User: The target is a protease from Dysgonomonas: MGKKVAVIAFSPVNGMGLFQYLEAFFENQIQYKTFAIDSVKEIKTNSGISITLDDVIANLKGHESEYDALVFSCGDAMISFKDNADKPYYKDMFEVLKNFNDQGKLIAGHCAAAVIFEKAGITTGKKVAVHPYGKPAIQNGTATDDKFVVDHNLYTAQCEGSIWQLMPDLLAALK

The starting minibinder is: GPSNEEAERIIERLKDQIPPDSSAEEIYRIMKENLPPDTSTRAMILAFVTLFAPTFSDEVVEEVLELLRQN

Here is the predicted structure of the unmutated complex.
């Protein structure tokens, strides 16, 4: 009866962010499937722990209709790529983000995620929470100083330590 | 981490001290010298990409990012 969430995770991923979402969804009986933004589903956390996600992002493409919401879980290295990165899974990431946004589906993220949302072109006319060092990158959206923001379909937290403040609104939207 | 006001001041200081012809090693050194010592690798990468990636070649950007990931 509840919503189904596509959780897309950068490789390597910040584990503190990822597991806050996953444990909250598990405890609230929200269905999810995890997709690595990589060519393989065996990835590492930034802290060096090996994890195996359910699938790779290439296999989310064409299946977006099966999901009601997307969560973007960031990692340290993801910020280094360009809009037209050489790797096909970065192109897949941007295409998936645009597809969810074009359908008006909930898109959540934290920290640097709003910078990626800006690069995907999905922030226009919307307020976001973002890590303070990412604020200068938000030009089409409106970067706030807030710990979390819900605006239109964007559910954003300033950092991993702020996800708990966003979580009640996120869970309410997904039940 | 720094308050929003402190982050803005740090950002402005970095902009003033990293000229557009800097080498990757110079960028890395200036960032390490001017960011608070407890700044995480993620925060340093975010600051760099946000402020300087548009200014520098892809090669310099990737070199800086490699240096930052190595601490």

Where do they meet?

Reply: Every structure and binding outcome here is a prediction from a modelled interface, not a measurement. The binder's helix 3 lies across the target's His131 to Ala137 stretch and reaches target Asp76. Helix 1 also touches target Tyr133 and Pro136, while helix 4 meets target Lys82. Each round is compared with the baseline, the best design so far.

User: Is binding preserved with L46D, in helix 3?

Reply: No, predicted binding falls sharply. Binder Leu46 rests against target His131, Tyr133 and Gly134, whereas with Asp46 the complex cannot be modelled reliably. Burying a polar group in place of a hydrocarbon is probably too costly.

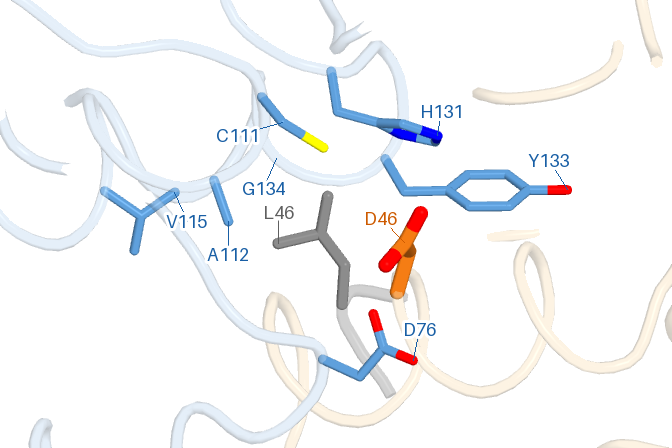
L46D near target His131, Tyr133 and Gly134, with the old side chain gray, the new one orange and target residues blue. Throughout, dashed lines are the polar contacts of just the one model drawn; some don't hold up in repeat predictions, and the text doesn't count them.

User: If A43D, also in helix 3, were the only change, would binding stay the same?

Reply: No, it is predicted to increase, and A43D enters the baseline. Binder Ala43 touches only target Tyr133. Asp43 keeps that contact and hydrogen-bonds to target His131, plausibly fixing the helix in place. Binder Pro2, Ile10 and Leu46 also gain contacts.

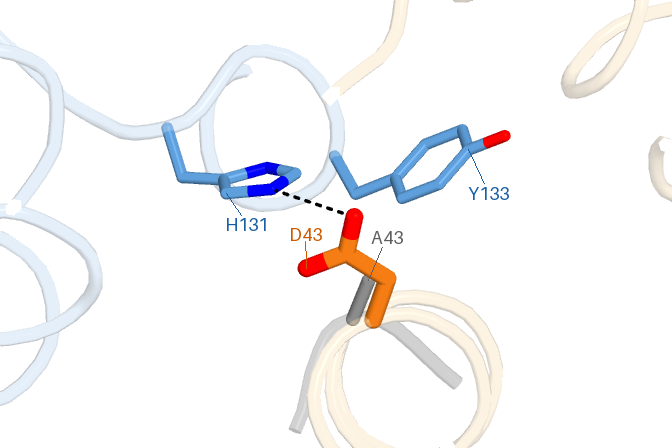
A43D beside target His131 and Tyr133.

User: Does P54G, late in helix 3, enhance binding?

Reply: No, predicted binding is essentially unaltered, so the baseline stands. Neither proline nor glycine at binder position 54 makes lasting contact with the target.

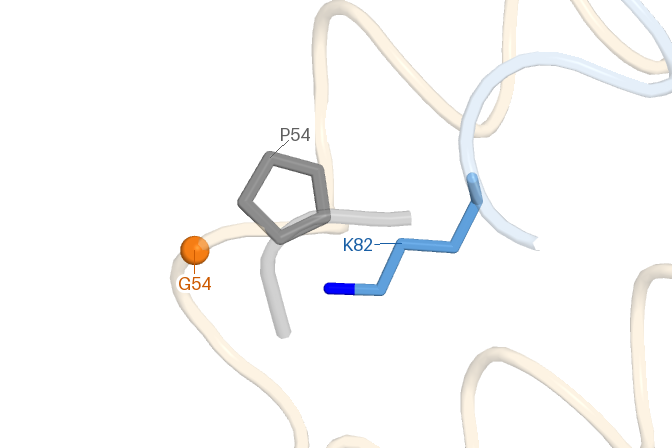
P54G with target Lys82.

User: Does F56L, in the following loop, raise, lower or preserve binding?

Reply: It roughly preserves predicted binding and is not adopted. Binder Phe56 has no persistent partner on the target, and neither does the smaller leucine.

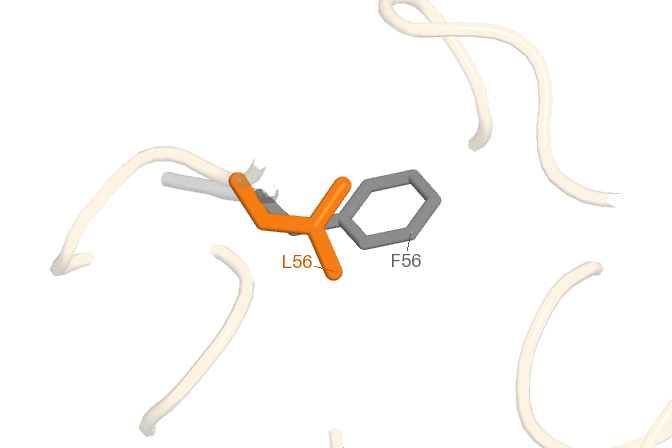
F56L, with no target residue close enough to draw.

User: Is binding preserved with T50S, in helix 3?

Reply: Preserved and improved, by prediction, so T50S joins the baseline. Like threonine, binder Ser50 hydrogen-bonds to the backbone of target Tyr133 and touches Gly134 and Pro136, though it loses Ala137. Elsewhere, binder Glu62 reaches target Lys82 and two salt bridges disappear. The contacts don't clearly explain the gain, but dropping a methyl may ease a tight fit.

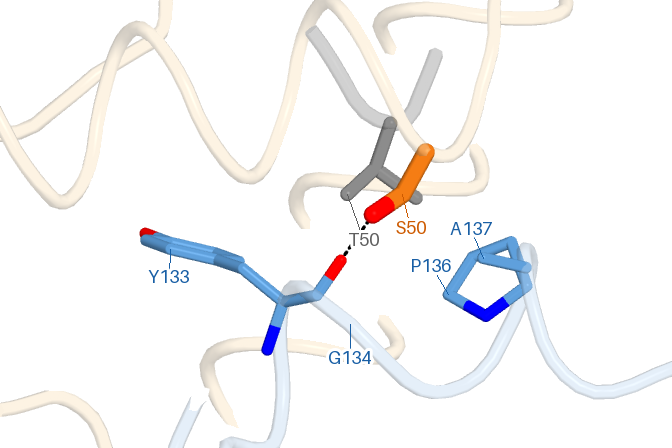
T50S near target Tyr133, Gly134, Pro136 and Ala137.

User: With I11Y/D43V, in helices 1 and 3, would binding stay the same?

Reply: No, a large decrease is predicted. Binder Tyr11 keeps isoleucine's contacts with target Tyr133 and Pro136 and adds a hydrogen bond to the Tyr133 backbone. Binder Val43, however, loses target His131 entirely. That is a likely cause, although the pair doesn't isolate it.

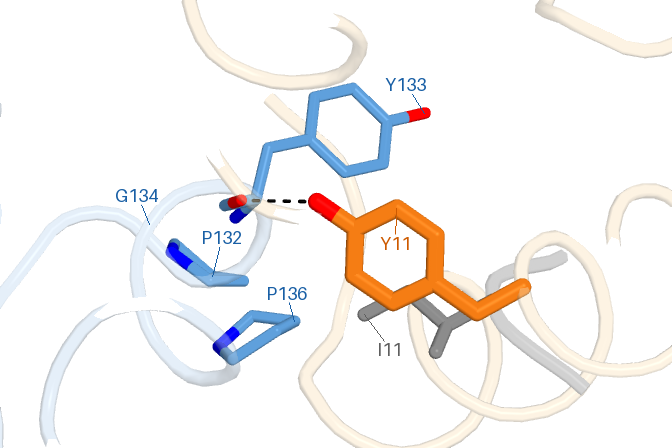
I11Y near target Tyr133 and Pro136.

User: Does P2Y, in the N-terminal loop, enhance binding?

Reply: No, it greatly reduces predicted binding. Binder Pro2 sits against target His131 and Tyr133, but Tyr2 keeps only Tyr133, and binder Ala7 leaves target Pro132. The compact, rigid proline seems to seat this end of the chain better.

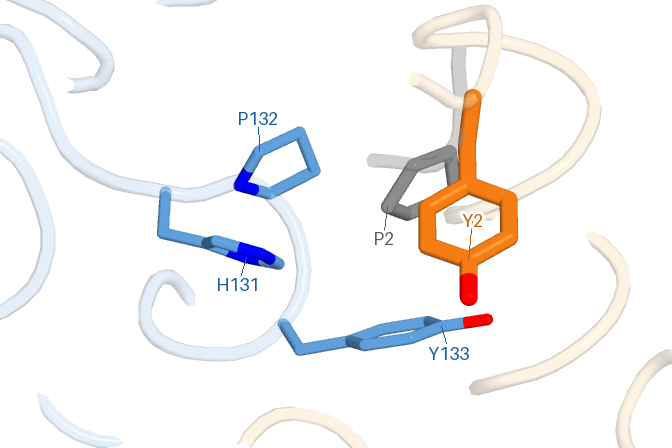
P2Y beside target His131, Pro132 and Tyr133.

User: Does N4R/E62M, in helices 1 and 4, raise, lower or preserve binding?

Reply: It lowers predicted binding substantially. Binder Asn4 hydrogen-bonds to target Gln158 and the backbone of Asp145, and Arg4 trades those bonds for a salt bridge to Asp145. Binder Met62 still touches target Lys82, but without glutamate's complementary charge. Either mutation could be responsible.

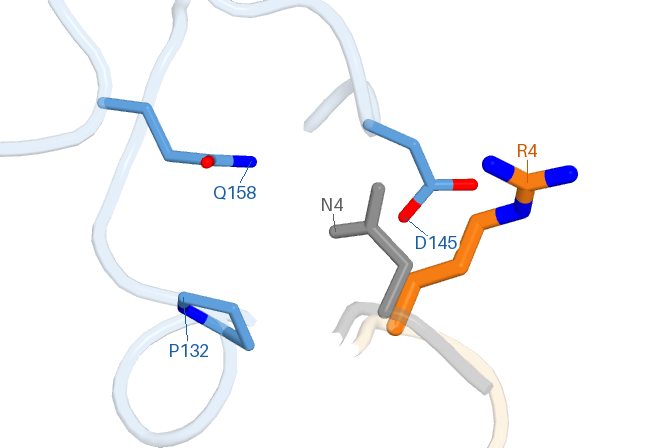
N4R near target Pro132, Asp145 and Gln158.

User: Is binding preserved with A7F/D43W, in helices 1 and 3?

Reply: No, it is predicted to be far weaker, with no dependable bound arrangement. In the baseline, binder Ala7 fits against target Pro132 and Tyr133, and binder Asp43 bonds to target His131. Two large rings probably crowd this area, though their effects can't be separated.

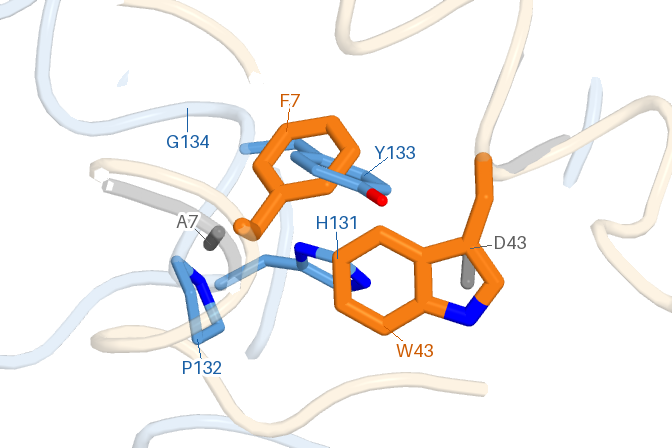
A7F/D43W laid onto the earlier design's pose, near target His131, Pro132 and Tyr133.

User: If P2Y/E62T were the only difference from the baseline, would binding stay the same?

Reply: No, it is expected to drop steeply. Binder Tyr2 again loses target His131. In helix 4, Thr62 gives up target Lys82 and only grazes Asp83, while binder Asp58 and Val61 pick up Lys82. P2Y alone already causes a large predicted loss, so this says little about threonine.

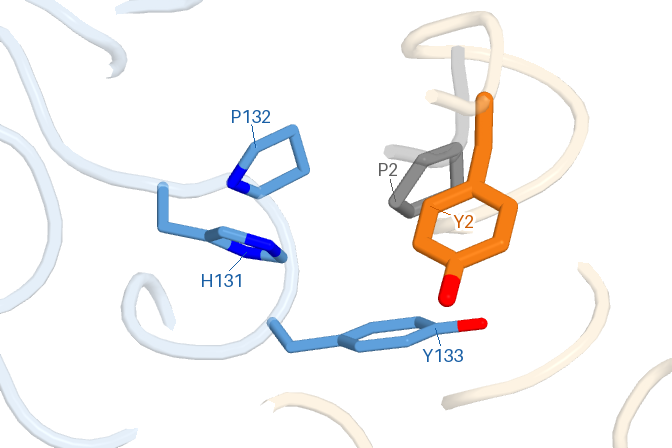
P2Y with target His131, Pro132 and Tyr133.

User: Does L46N, in helix 3, enhance binding?

Reply: No, predicted binding is much reduced. Binder Leu46 now nestles among target Ile79, Ala112, His131, Tyr133 and Gly134, and Asn46 yields no trustworthy placement. Since neutral asparagine fares as poorly as aspartate, the pocket apparently needs a nonpolar occupant.

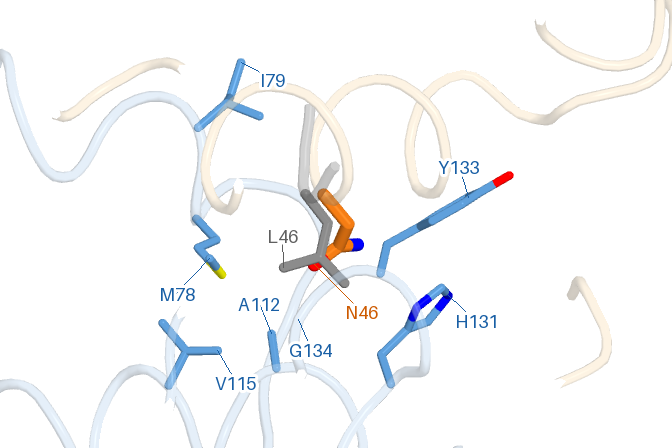
L46N among target Ile79, Ala112, His131, Tyr133 and Gly134.

User: Does I45Q/S50I, both in helix 3, raise, lower or preserve binding?

Reply: It lowers it considerably in the prediction. Binder position 45 shifts from target Ser80 to Ile79. Binder Ile50, lacking a hydroxyl, loses the bond to the target's Tyr133 backbone and the Pro136 contact, keeping only Gly134. Binder Pro2, Asp43 and Leu46 also shed contacts. Bulk at 50 may displace the helix, but Gln45 could contribute.

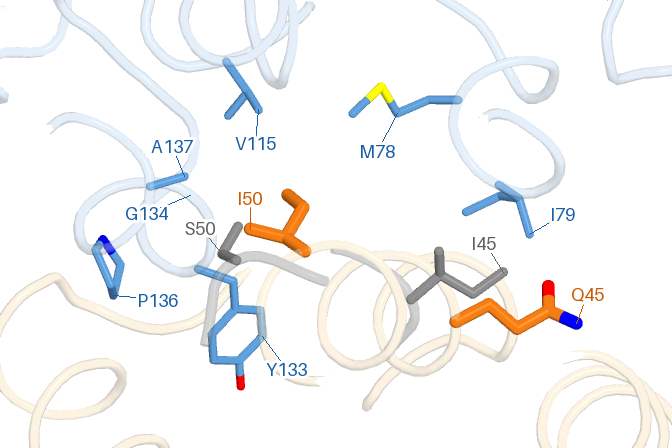
I45Q/S50I near target Ile79, Tyr133, Gly134 and Pro136.

User: Is binding preserved with E62P, in helix 4?

Reply: No, the predicted loss is large. Binder Glu62 leans on target Lys82, while Pro62 holds no contact, and a new salt bridge from binder Arg69 to target Asp83 doesn't compensate. Proline lacks the backbone NH a helix needs, so it may also distort helix 4.

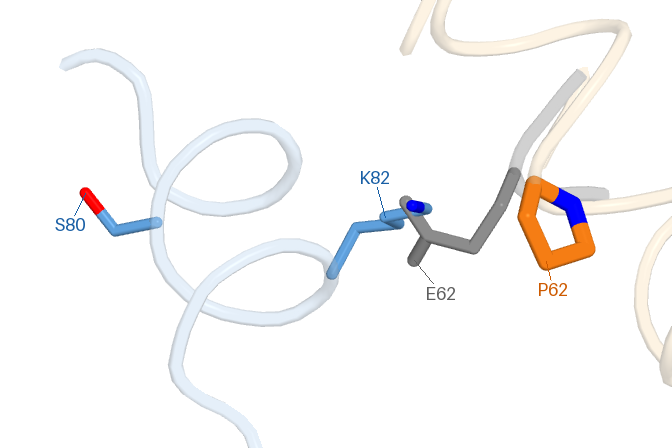
E62P near target Ser80 and Lys82.

User: With R42N/V49L, both in helix 3, would binding stay the same?

Reply: No, it is predicted to increase, and the baseline takes both mutations. Binder Arg42 forms salt bridges with target Asp76 and Glu160. The shorter Asn42 instead hydrogen-bonds to the backbone of target Ala77 and Met78 and touches Asp76, Met78 and Ile79. Binder position 49 moves from target Ile79 to Lys82, and binder Thr41 gains Ile79. Close backbone bonds may be worth more here than flexible charge pairs, but neither mutation is isolated.

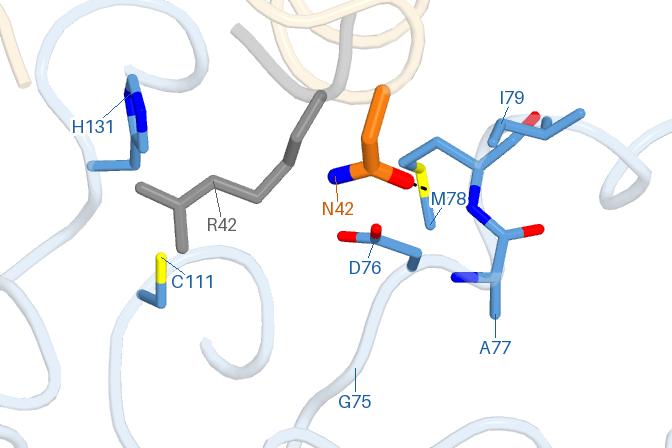
R42N near target Asp76, Ala77, Met78 and Ile79.

User: Does D43I, in helix 3, enhance binding?

Reply: No, it reduces predicted binding severely. Binder Ile43 touches target His131 and Tyr133 as aspartate does, but cannot hydrogen-bond to the histidine. Binder Asn42 also loses its bond to target Met78. This single mutation suggests that the polar link matters more than filling the space, consistent with the valine and tryptophan variants.

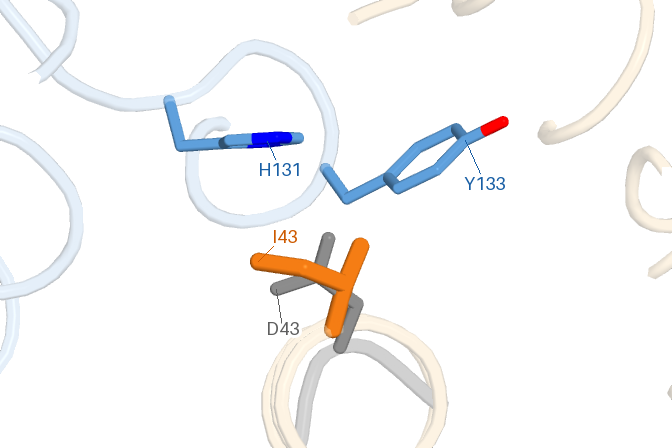
D43I beside target His131 and Tyr133.

User: Does A47G/R69E, in helices 3 and 4, raise, lower or preserve binding?

Reply: It lowers predicted binding. Binder Ala47 lies on target Tyr133, which Gly47 only brushes. Binder Arg69 bonds to the backbone of target Ile79 and pairs with Asp83, and Glu69 loses both, as might be expected of an acid facing another acid. Both mutations remove contacts, so either may matter.

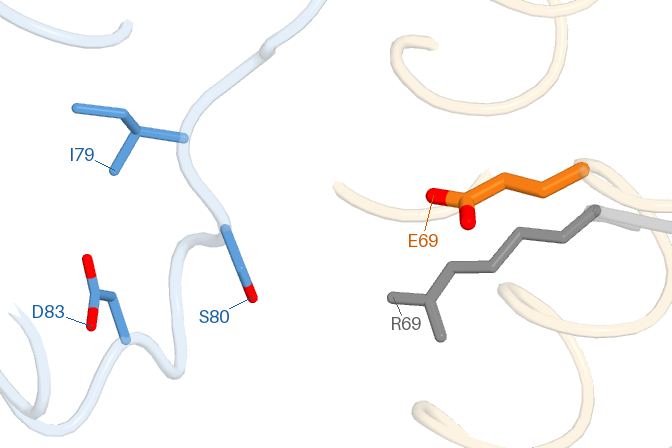
R69E near target Ile79, Ser80 and Asp83.

User: Is binding preserved with I45V/A47L, both in helix 3?

Reply: It is predicted to improve, and both are carried into the baseline. Binder Val45 keeps isoleucine's partners, target Met78 and Ile79, and binder Leu47 stays on target Tyr133. Binder Asn42 gains a bond to the target's Ile79 backbone, while Leu46 and Leu49 lose target Met78 and Lys82, respectively. Leucine may cover the tyrosine ring better, or valine may let the helix settle closer.

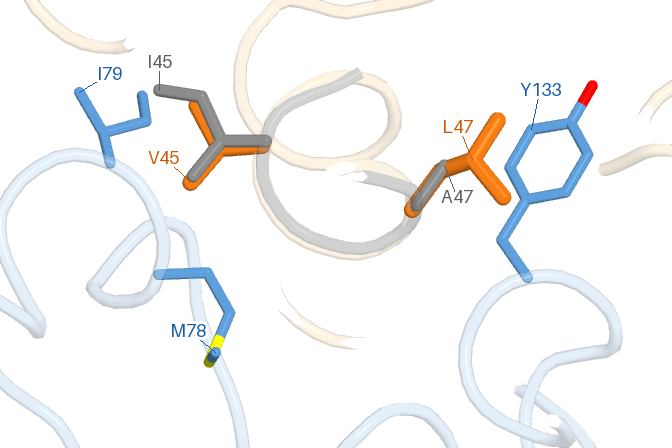
I45V/A47L near target Met78, Ile79 and Tyr133.

User: If L35V, in the loop before helix 3, were the only change, would binding stay the same?

Reply: Yes, predicted binding is about the same, and the baseline keeps leucine. Binder Leu35 touches target Tyr133, which the shorter valine hardly reaches, so this contact seems dispensable.

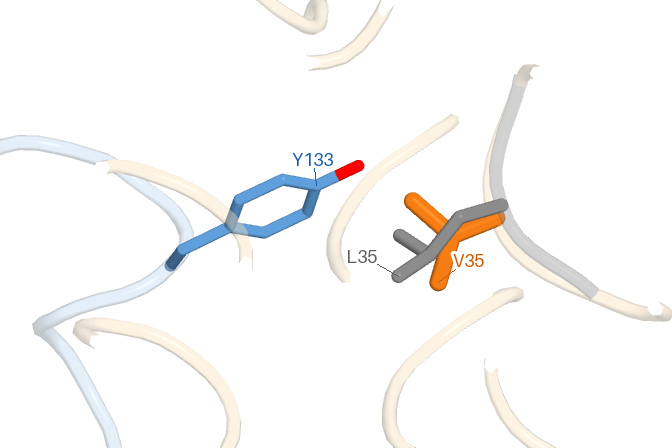
L35V beside target Tyr133.

User: Which design comes out best overall?

Reply: The one carrying R42N/D43's neighbouring changes together, in full R42N/A43D/I45V/A47L/V49L/T50S: GPSNEEAERIIERLKDQIPPDSSAEEIYRIMKENLPPDTSTNDMVLLFLSLFAPTFSDEVVEEVLELLRQN

It is predicted to bind far better than the start, with a confidently modelled interface. All its mutations lie in helix 3.

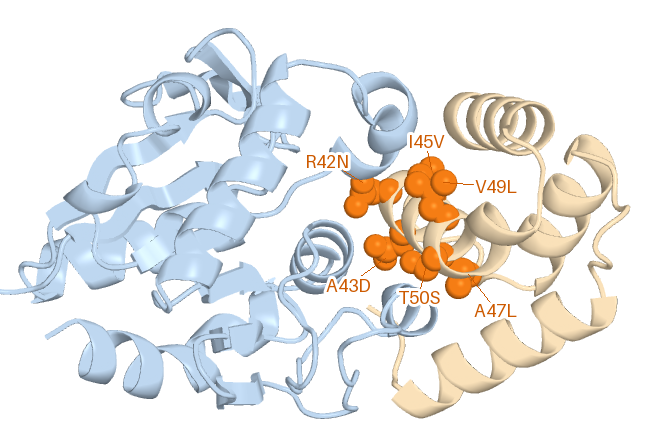
The final complex, with the target pale blue, the binder pale orange and side chains that differ from the start as orange spheres.

User: What does this target want from a binder?

Reply: The predictions favor a helix fitted closely between the target's Asp76 to Ile79 segment and its His131 to Ala137 stretch. The clearest preferences are nonpolar leucine at binder position 46, aspartate at 43 to bond with target His131, proline at 2 and a small serine at 50. Serine's hydrogen bond is absent from the final model, so its size may matter more.

With less certainty, because they change only in pairs, the predictions favor binder Asn42 against the target's Met78 and Ile79 backbone, Val45 and Leu47 on nonpolar surfaces, Leu49, a small Ala7, Asn4 by target Asp145 and Gln158, and Arg69 facing target Asp83. Binder positions 35, 54 and 56 tolerate the substitutions tried.

They disfavor polar residues at binder position 46, hydrophobic replacements for Asp43, tyrosine at 2 and proline at 62, and probably bulky side chains at 7 and 50.